Mutating a minibinder against a PadR domain

The target is the Transcription regulator PadR N-terminal domain-containing protein from Haloferacaceae.

Target sequence: MRDQAQWMNKASIPILELLDESGIALPGQSIALNLDRILTAAPSRATVYRALDPLEDHGLIEHVTGESKHYIITEKGQQFLAGELQADEL

Starting binder sequence: QSNFSDREMSEAVKLVEKVLAKQGLTADSFSDQDYDYMVLFAAEALARDGSPPKDLDLFFKELMLHVKIMRLQQ

In silico complex, binder last:
Amino acid sequence: MRDQAQWMNKASIPILELLDESGIALPGQSIALNLDRILTAAPSRATVYRALDPLEDHGLIEHVTGESKHYIITEKGQQFLAGELQADEL
Amino acid sequence: QSNFSDREMSEAVKLVEKVLAKQGLTADSFSDQDYDYMVLFAAEALARDGSPPKDLDLFFKELMLHVKIMRLQQ
Repeated sequence: MRDQAQWMNKASIPILELLDESGIALPGQSIALNLDRILTAAPSRATVYRALDPLEDHGLIEHVTGESKHYIITEKGQQFLAGELQADEL
Repeated sequence: QSNFSDREMSEAVKLVEKVLAKQGLTADSFSDQDYDYMVLFAAEALARDGSPPKDLDLFFKELMLHVKIMRLQQ
């Protein structure tokens, strides 16, 4: 597992990986559903939602304008996953 | 009910974090299952009442009672 920032939870990196691999914008419910489908020990829905605001506040994801937030990974988020930014630089 | 909107879930998470923080706790103080019970309870309360609770200390006691009840029903 890649090093986590202090503000991250167990859903934070899986969320980034899902958004990066899918390449599309997803709302929180779809993120939670897909993580539950692909991970053996998936984080709970509540834990996924708890991770979203800190990920966005730190610039690793952003939302697309609309009635329901759909999230995409940012370039900063991709740099973090690639090891080009370390957890303590976030 | 587990069919809350993304907005309702986000607001419930913020409420739970605020309530726990007042007690010196975080979500990490609880198992993932207990945290899920708390957030769903908060989402239901917000949907029912239309506004956040005014007495956060009382709401914390309600959260803890709800978690205990849910554990007993397993």

Every structure and binding outcome here is a computed prediction, and none has been measured in an experiment.

We begin with D36Q, in the binder's second helix, and computed binding goes up sharply. The aspartate sits against the target's S44 and A46 and hydrogen bonds to the A46 backbone. Glutamine keeps that bond and the S44 contact, while the packing on A46 drops away, as does the binder's E17 contact with the target's R50. The contacts offer no clear reason for the gain, though a longer side chain may reach the backbone more comfortably. This design becomes the incumbent, the best so far, on which we build.

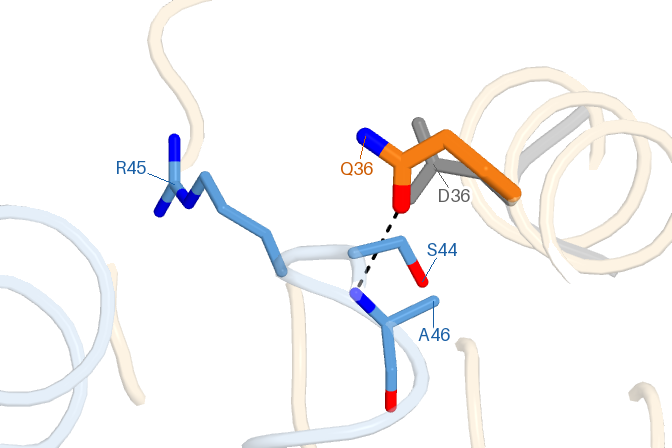
D36Q beside the target's S44, R45 and A46, with the old side chain in gray, the new one in orange and target residues in blue. Dashes in these pictures mark polar contacts in a single prediction; the text follows the consensus of the predictions, so the two can differ.

Next comes L58E, in the third helix, and it ranks higher. Neither leucine nor glutamate has a lasting contact with the target, so any benefit is presumably indirect. We carry it forward, and the incumbent is now D36Q/L58E.

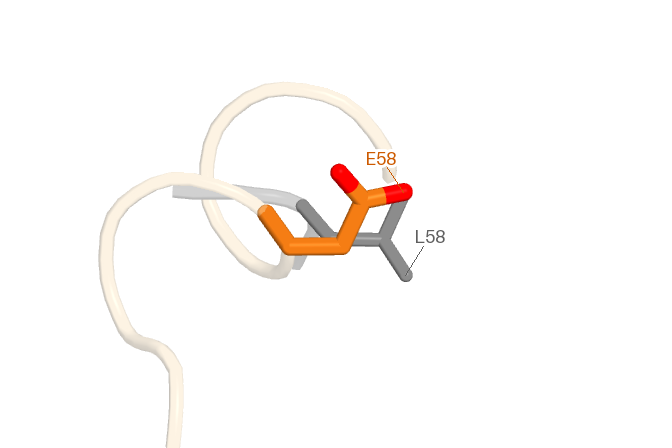
L58E, with no target residue near enough to be drawn.

With F4S/Q36W, computed binding goes down steeply. In the incumbent, the binder's loop residue F4 hydrogen bonds through its backbone to the target's R45, and Q36 bonds to the backbone of A46. The variant has no reliable bound structure. Tryptophan may be too bulky here, but the loss of phenylalanine could also be responsible.

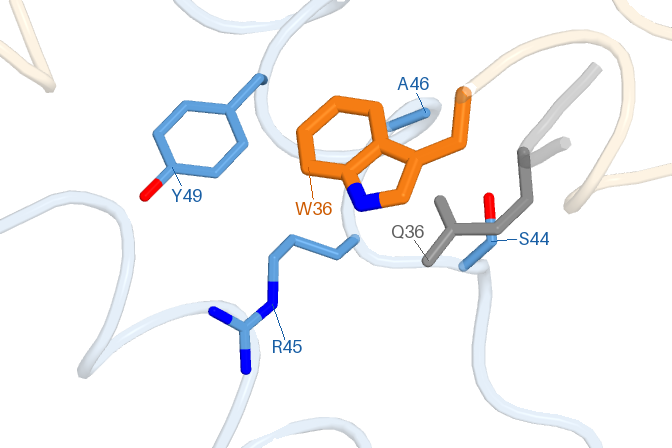
Q36W with the target's S44, R45, A46 and Y49.

D28N leaves the ranking essentially unchanged. This binder loop aspartate forms a salt bridge with the target's R50, whereas the neutral asparagine only grazes it. So this particular bridge appears dispensable. With nothing gained, the incumbent keeps D28.

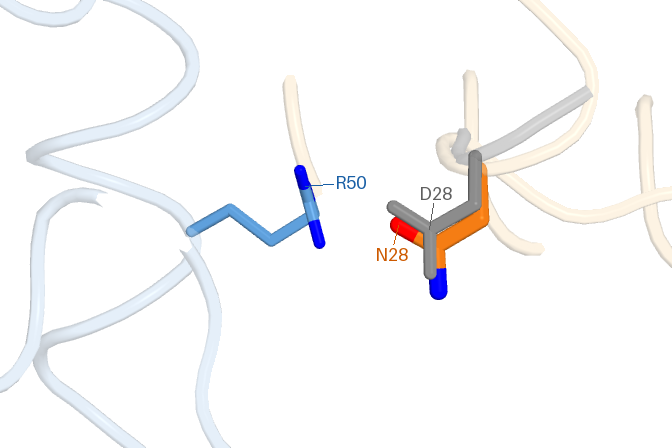
D28N next to the target's R50.

The pair D6E/D32N is expected to hurt badly. D6, in the binder's first helix, rests on the target's Y49 and hydrogen bonds to it and to the Q29 backbone. D32, in the second helix, forms a salt bridge with the target's K10 and hydrogen bonds to S44 and T47. With one aspartate lengthened and the other neutralized, the binder no longer docks convincingly, and this trial alone cannot divide the blame.

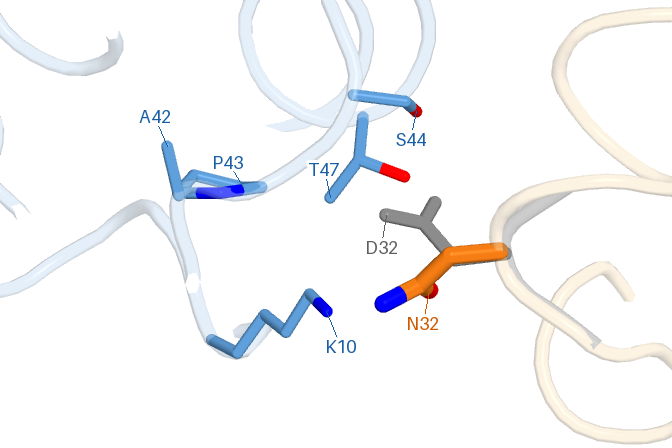
D32N, laid onto the earlier design's pose, among the target's K10, P43, S44 and T47.

K14E/D28F ranks far lower, and its placement on the target is uncertain. The binder's K14, in the first helix, pairs with the target's D53, so a glutamate there would set like charges side by side. Phenylalanine at 28 gives up the bridge to R50. Since D28N loses that bridge at little cost, the charge reversal or the bulky ring seems a likelier culprit.

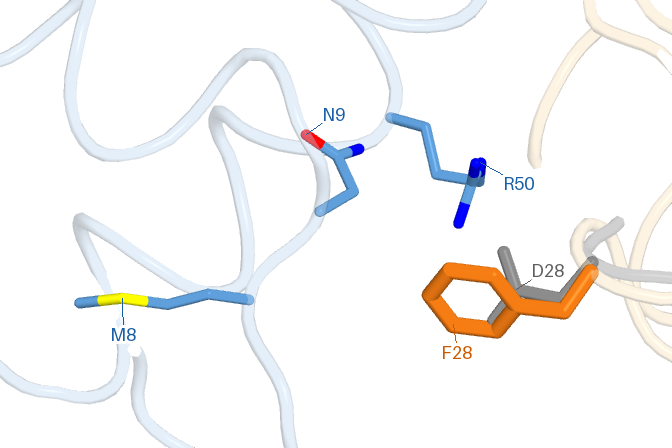
D28F, superimposed on the earlier design's pose, near the target's M8, N9 and R50.

Now take D6Y. Computed binding goes down a long way, and no dependable complex emerges. A large aromatic ring probably cannot stand in for the small carboxylate that accepts hydrogen bonds from the target's Q29 backbone and Y49.

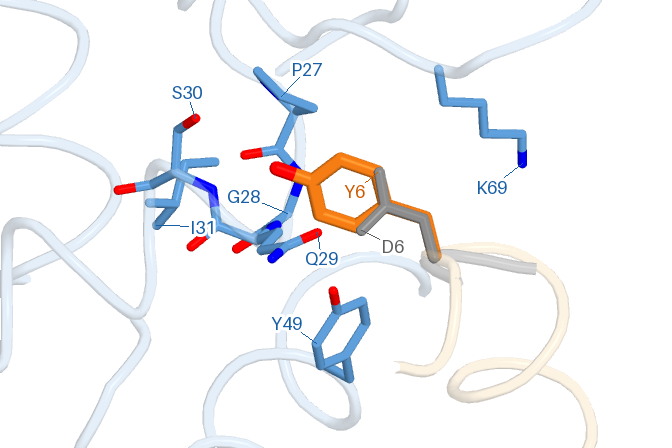
D6Y, laid onto the earlier design's pose, with the target's P27, G28, Q29 and Y49.

D6V also ranks much lower, again without a trustworthy pose. Valine is close to aspartate in size, but its side chain cannot hydrogen bond. That suggests bulk is not the whole problem with tyrosine, and that this site needs polar chemistry.

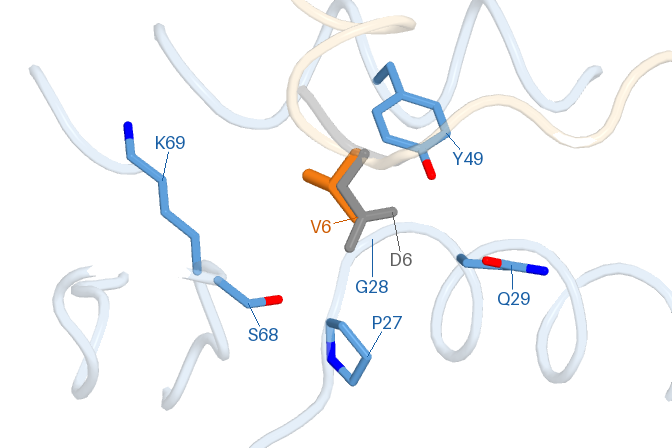
D6V, overlaid on the earlier design's pose, beside the target's G28, Q29 and Y49.

For Q36E, computed binding holds about level. Glutamate keeps the contact with the target's S44 and the bond to the A46 backbone, although the binder's F4 loses its backbone bond to R45. Notice that glutamate has the original aspartate's charge and glutamine's length. The earlier gain therefore seems to come from reach more than from removing a charge. The incumbent retains Q36.

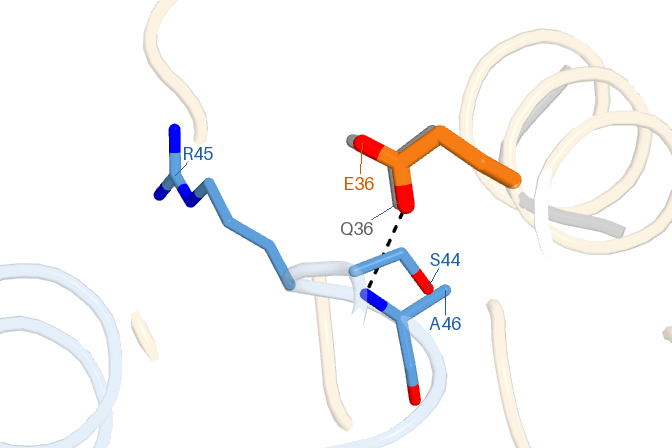
Q36E with the target's S44, R45 and A46.

The double mutation D6I/D28Q is expected to hurt a great deal, and it yields no credible docking. Isoleucine cannot make the side-chain hydrogen bonds to the target's Q29 and Y49, and glutamine cannot form a salt bridge with R50. Given how D6V and D28N fare, I suspect position 6, though neither mutation is tested separately.

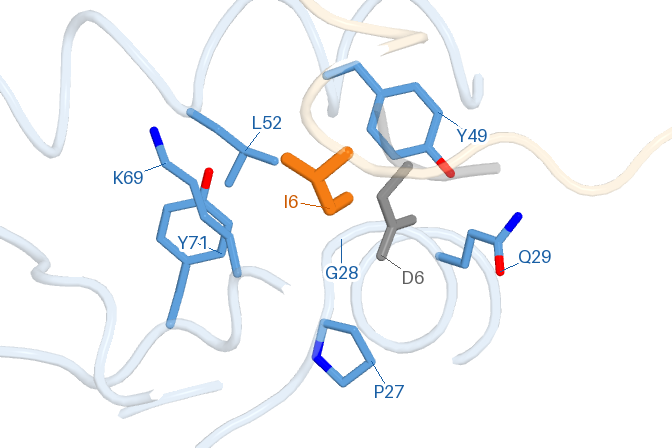
D6I near the target's P27, G28, Q29 and Y49.

V13I, in the first helix, sends computed binding far down. Valine leans on the target's R50. Isoleucine touches both R50 and Y49, and the binder's D6 picks up a hydrogen bond to the target's G28 backbone. These added contacts don't explain the drop. Perhaps the extra carbon nudges the helix out of its preferred position.

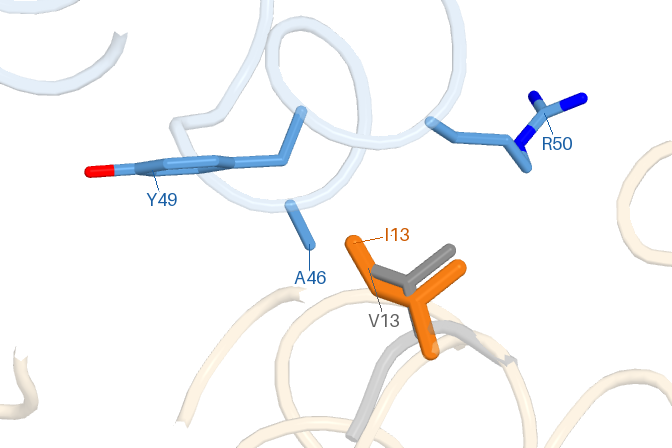
V13I facing the target's A46, Y49 and R50.

One turn earlier on that helix, M9I ranks far below the incumbent. Methionine lies against the target's R45 and Y49, while isoleucine reaches only Y49. A long, flexible side chain can follow the carbon stretch of an arginine, and the shorter, branched replacement apparently cannot.

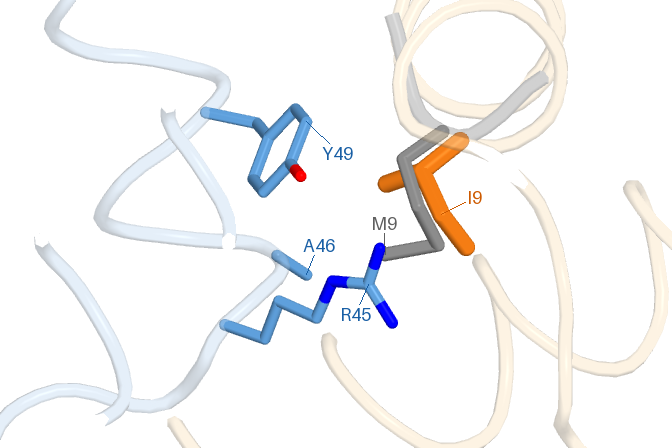
M9I alongside the target's R45, A46 and Y49.

With S10I/V13N, computed binding again goes down heavily. The binder's S10 only brushes the target's Y49, and isoleucine settles against it. Asparagine at 13 stays on R50 and adds a hydrogen bond to the A46 backbone. Elsewhere, the binder's D6 gains contact with the target's G28 and its E17 with R50, while its D28 loses the R50 bridge. The rearrangement may reflect a shifted helix, but we cannot assign the loss to either mutation.

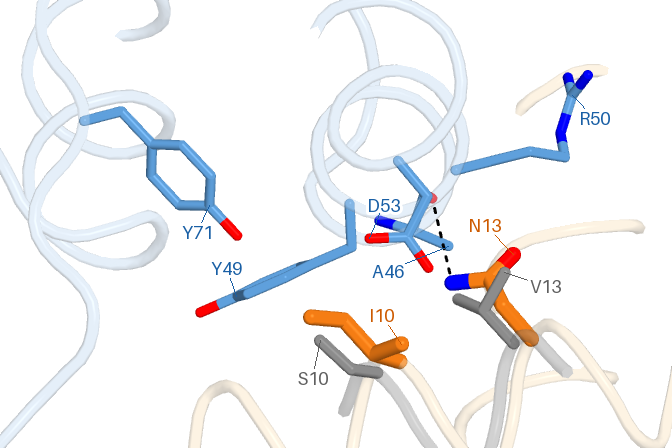
S10I/V13N with the target's A46, Y49, R50 and D53.

V39A, in the second helix, is expected to hurt severely. Valine nestles against the target's A46, which alanine hardly reaches. The binder's V13 now contacts A46, its E17 bridges to R50, and its M9 leaves R45. I read this as a small hydrophobic gap that the interface shifts around without making up the loss.

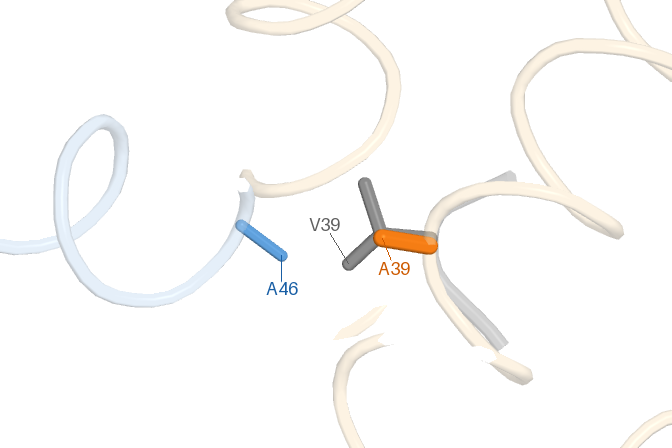
V39A opposite the target's A46.

D32F ranks much lower, with no convincing bound arrangement. Phenylalanine offers neither a charge for the target's K10 nor side-chain hydrogen bonds for S44 and T47. Because this mutation comes alone, it supports the view that D32 is an anchor in its own right.

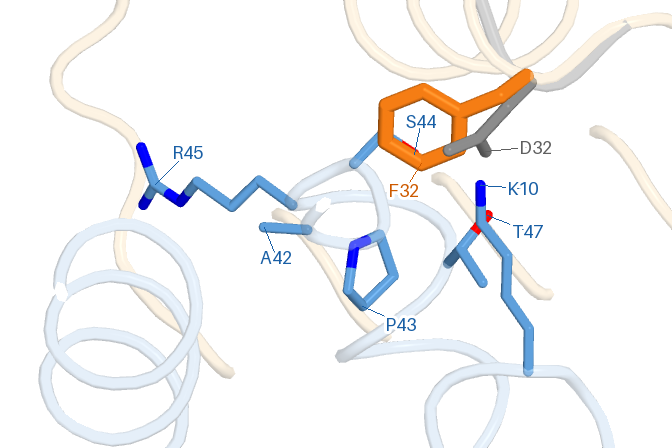
D32F, laid onto the earlier design's pose, among the target's K10, P43, S44 and T47.

Returning to the first helix with D6N, we see computed binding go down drastically, and the pose becomes unreliable. Asparagine has nearly the shape of aspartate, but swaps an accepting oxygen for a donating nitrogen and loses the charge. Polarity alone, it seems, does not satisfy the target's Q29 backbone and Y49.

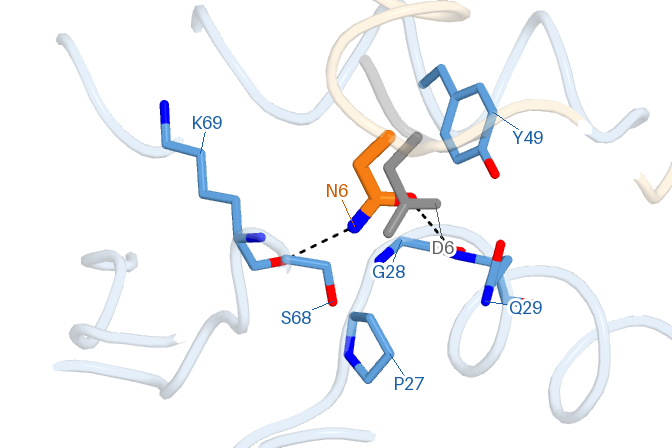
D6N beside the target's G28, Q29 and Y49.

D28E/Q36M falls far lower in the ranking. Glutamate at 28 preserves the bridge to the target's R50. Methionine at 36 lies against S44, R45 and A46 but cannot keep the hydrogen bond to the A46 backbone. The binder's F4 also loses its bond to R45, and its E17 gains contact with R50. The missing A46 bond is a plausible cause, although the mutations are not separated.

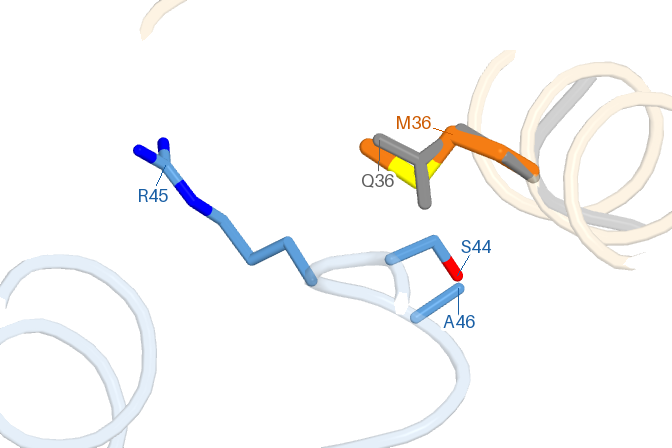
Q36M against the target's S44, R45 and A46.

D6E on its own ranks lower, though less severely than the other replacements there. Glutamate keeps the hydrogen bonds to the target's Q29 and Y49, adds one to the G28 backbone and touches P27. The carboxylate seems to be what preserves the pose, while the extra length may make for an awkward fit. This also suggests that D32N contributes to the much larger drop with D6E/D32N.

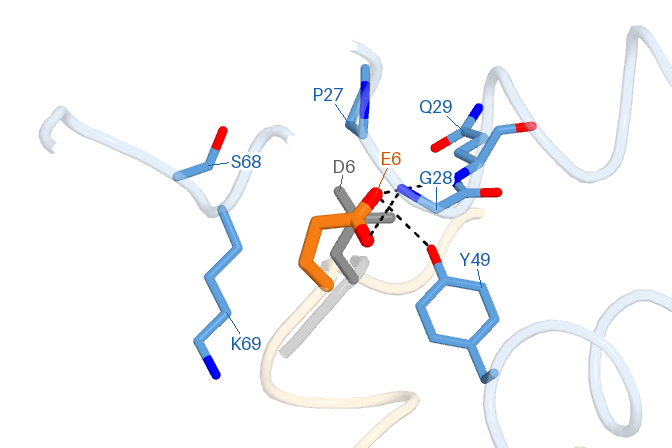
D6E with the target's P27, G28, Q29 and Y49.

With E17D/L65G, computed binding goes up. In the binder's first helix, E17 has no persistent target contact, whereas D17 forms a salt bridge with the target's R50, and the binder's D28 gives up its own. Position 65, in the third helix, has no stable target contact before or after. The new partner for R50 is an appealing explanation, but an indirect effect of glycine remains possible. Both mutations are kept.

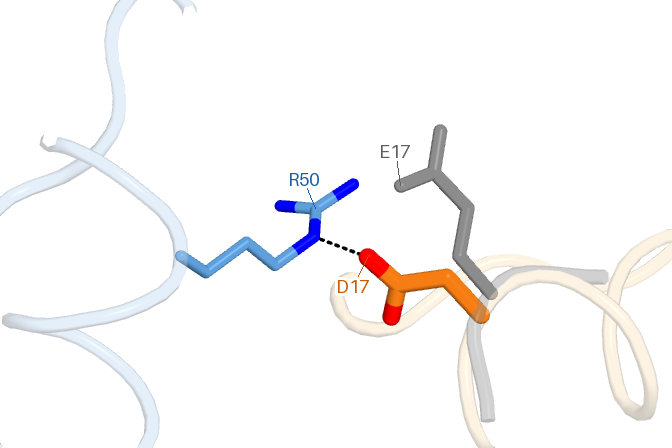
E17D next to the target's R50.

That makes E17D/D36Q/L58E/L65G the best design overall. It ranks far higher than the start, and its interface is predicted with confidence.

Final binder sequence: QSNFSDREMSEAVKLVDKVLAKQGLTADSFSDQDYQYMVLFAAEALARDGSPPKDLDEFFKELMGHVKIMRLQQ

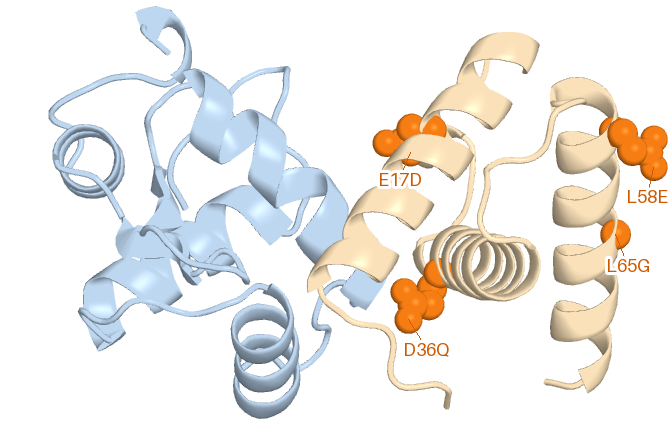
The whole final complex, with the target in pale blue, the binder in pale orange and side chains that differ from the start as orange spheres.

So what does this target want? The predictions favor aspartate at binder position 6, facing the target's Q29 backbone and Y49, and at 32, facing K10, S44 and T47. At binder position 36 they favor glutamine or glutamate, long enough to bond comfortably to the target's A46 backbone. They also favor closely fitted hydrophobic side chains, with the binder's M9 against R45 and Y49, V13 against R50, and V39 against A46.

The target's R50 takes an acidic partner, which is the binder's D17 in the best design, while the bridge from position 28 looks optional. The binder's Y35 and A27 also rest on R50, but no trial tests them.

The predictions argue against replacing either anchoring aspartate, enlarging V13, shrinking V39 or putting a branched residue in place of M9. With less certainty, since these come from paired mutations, they disfavor hydrophobic residues at binder position 36 and an acid at 14. And added contacts are no guarantee, because several variants touch more of the target and still rank lower.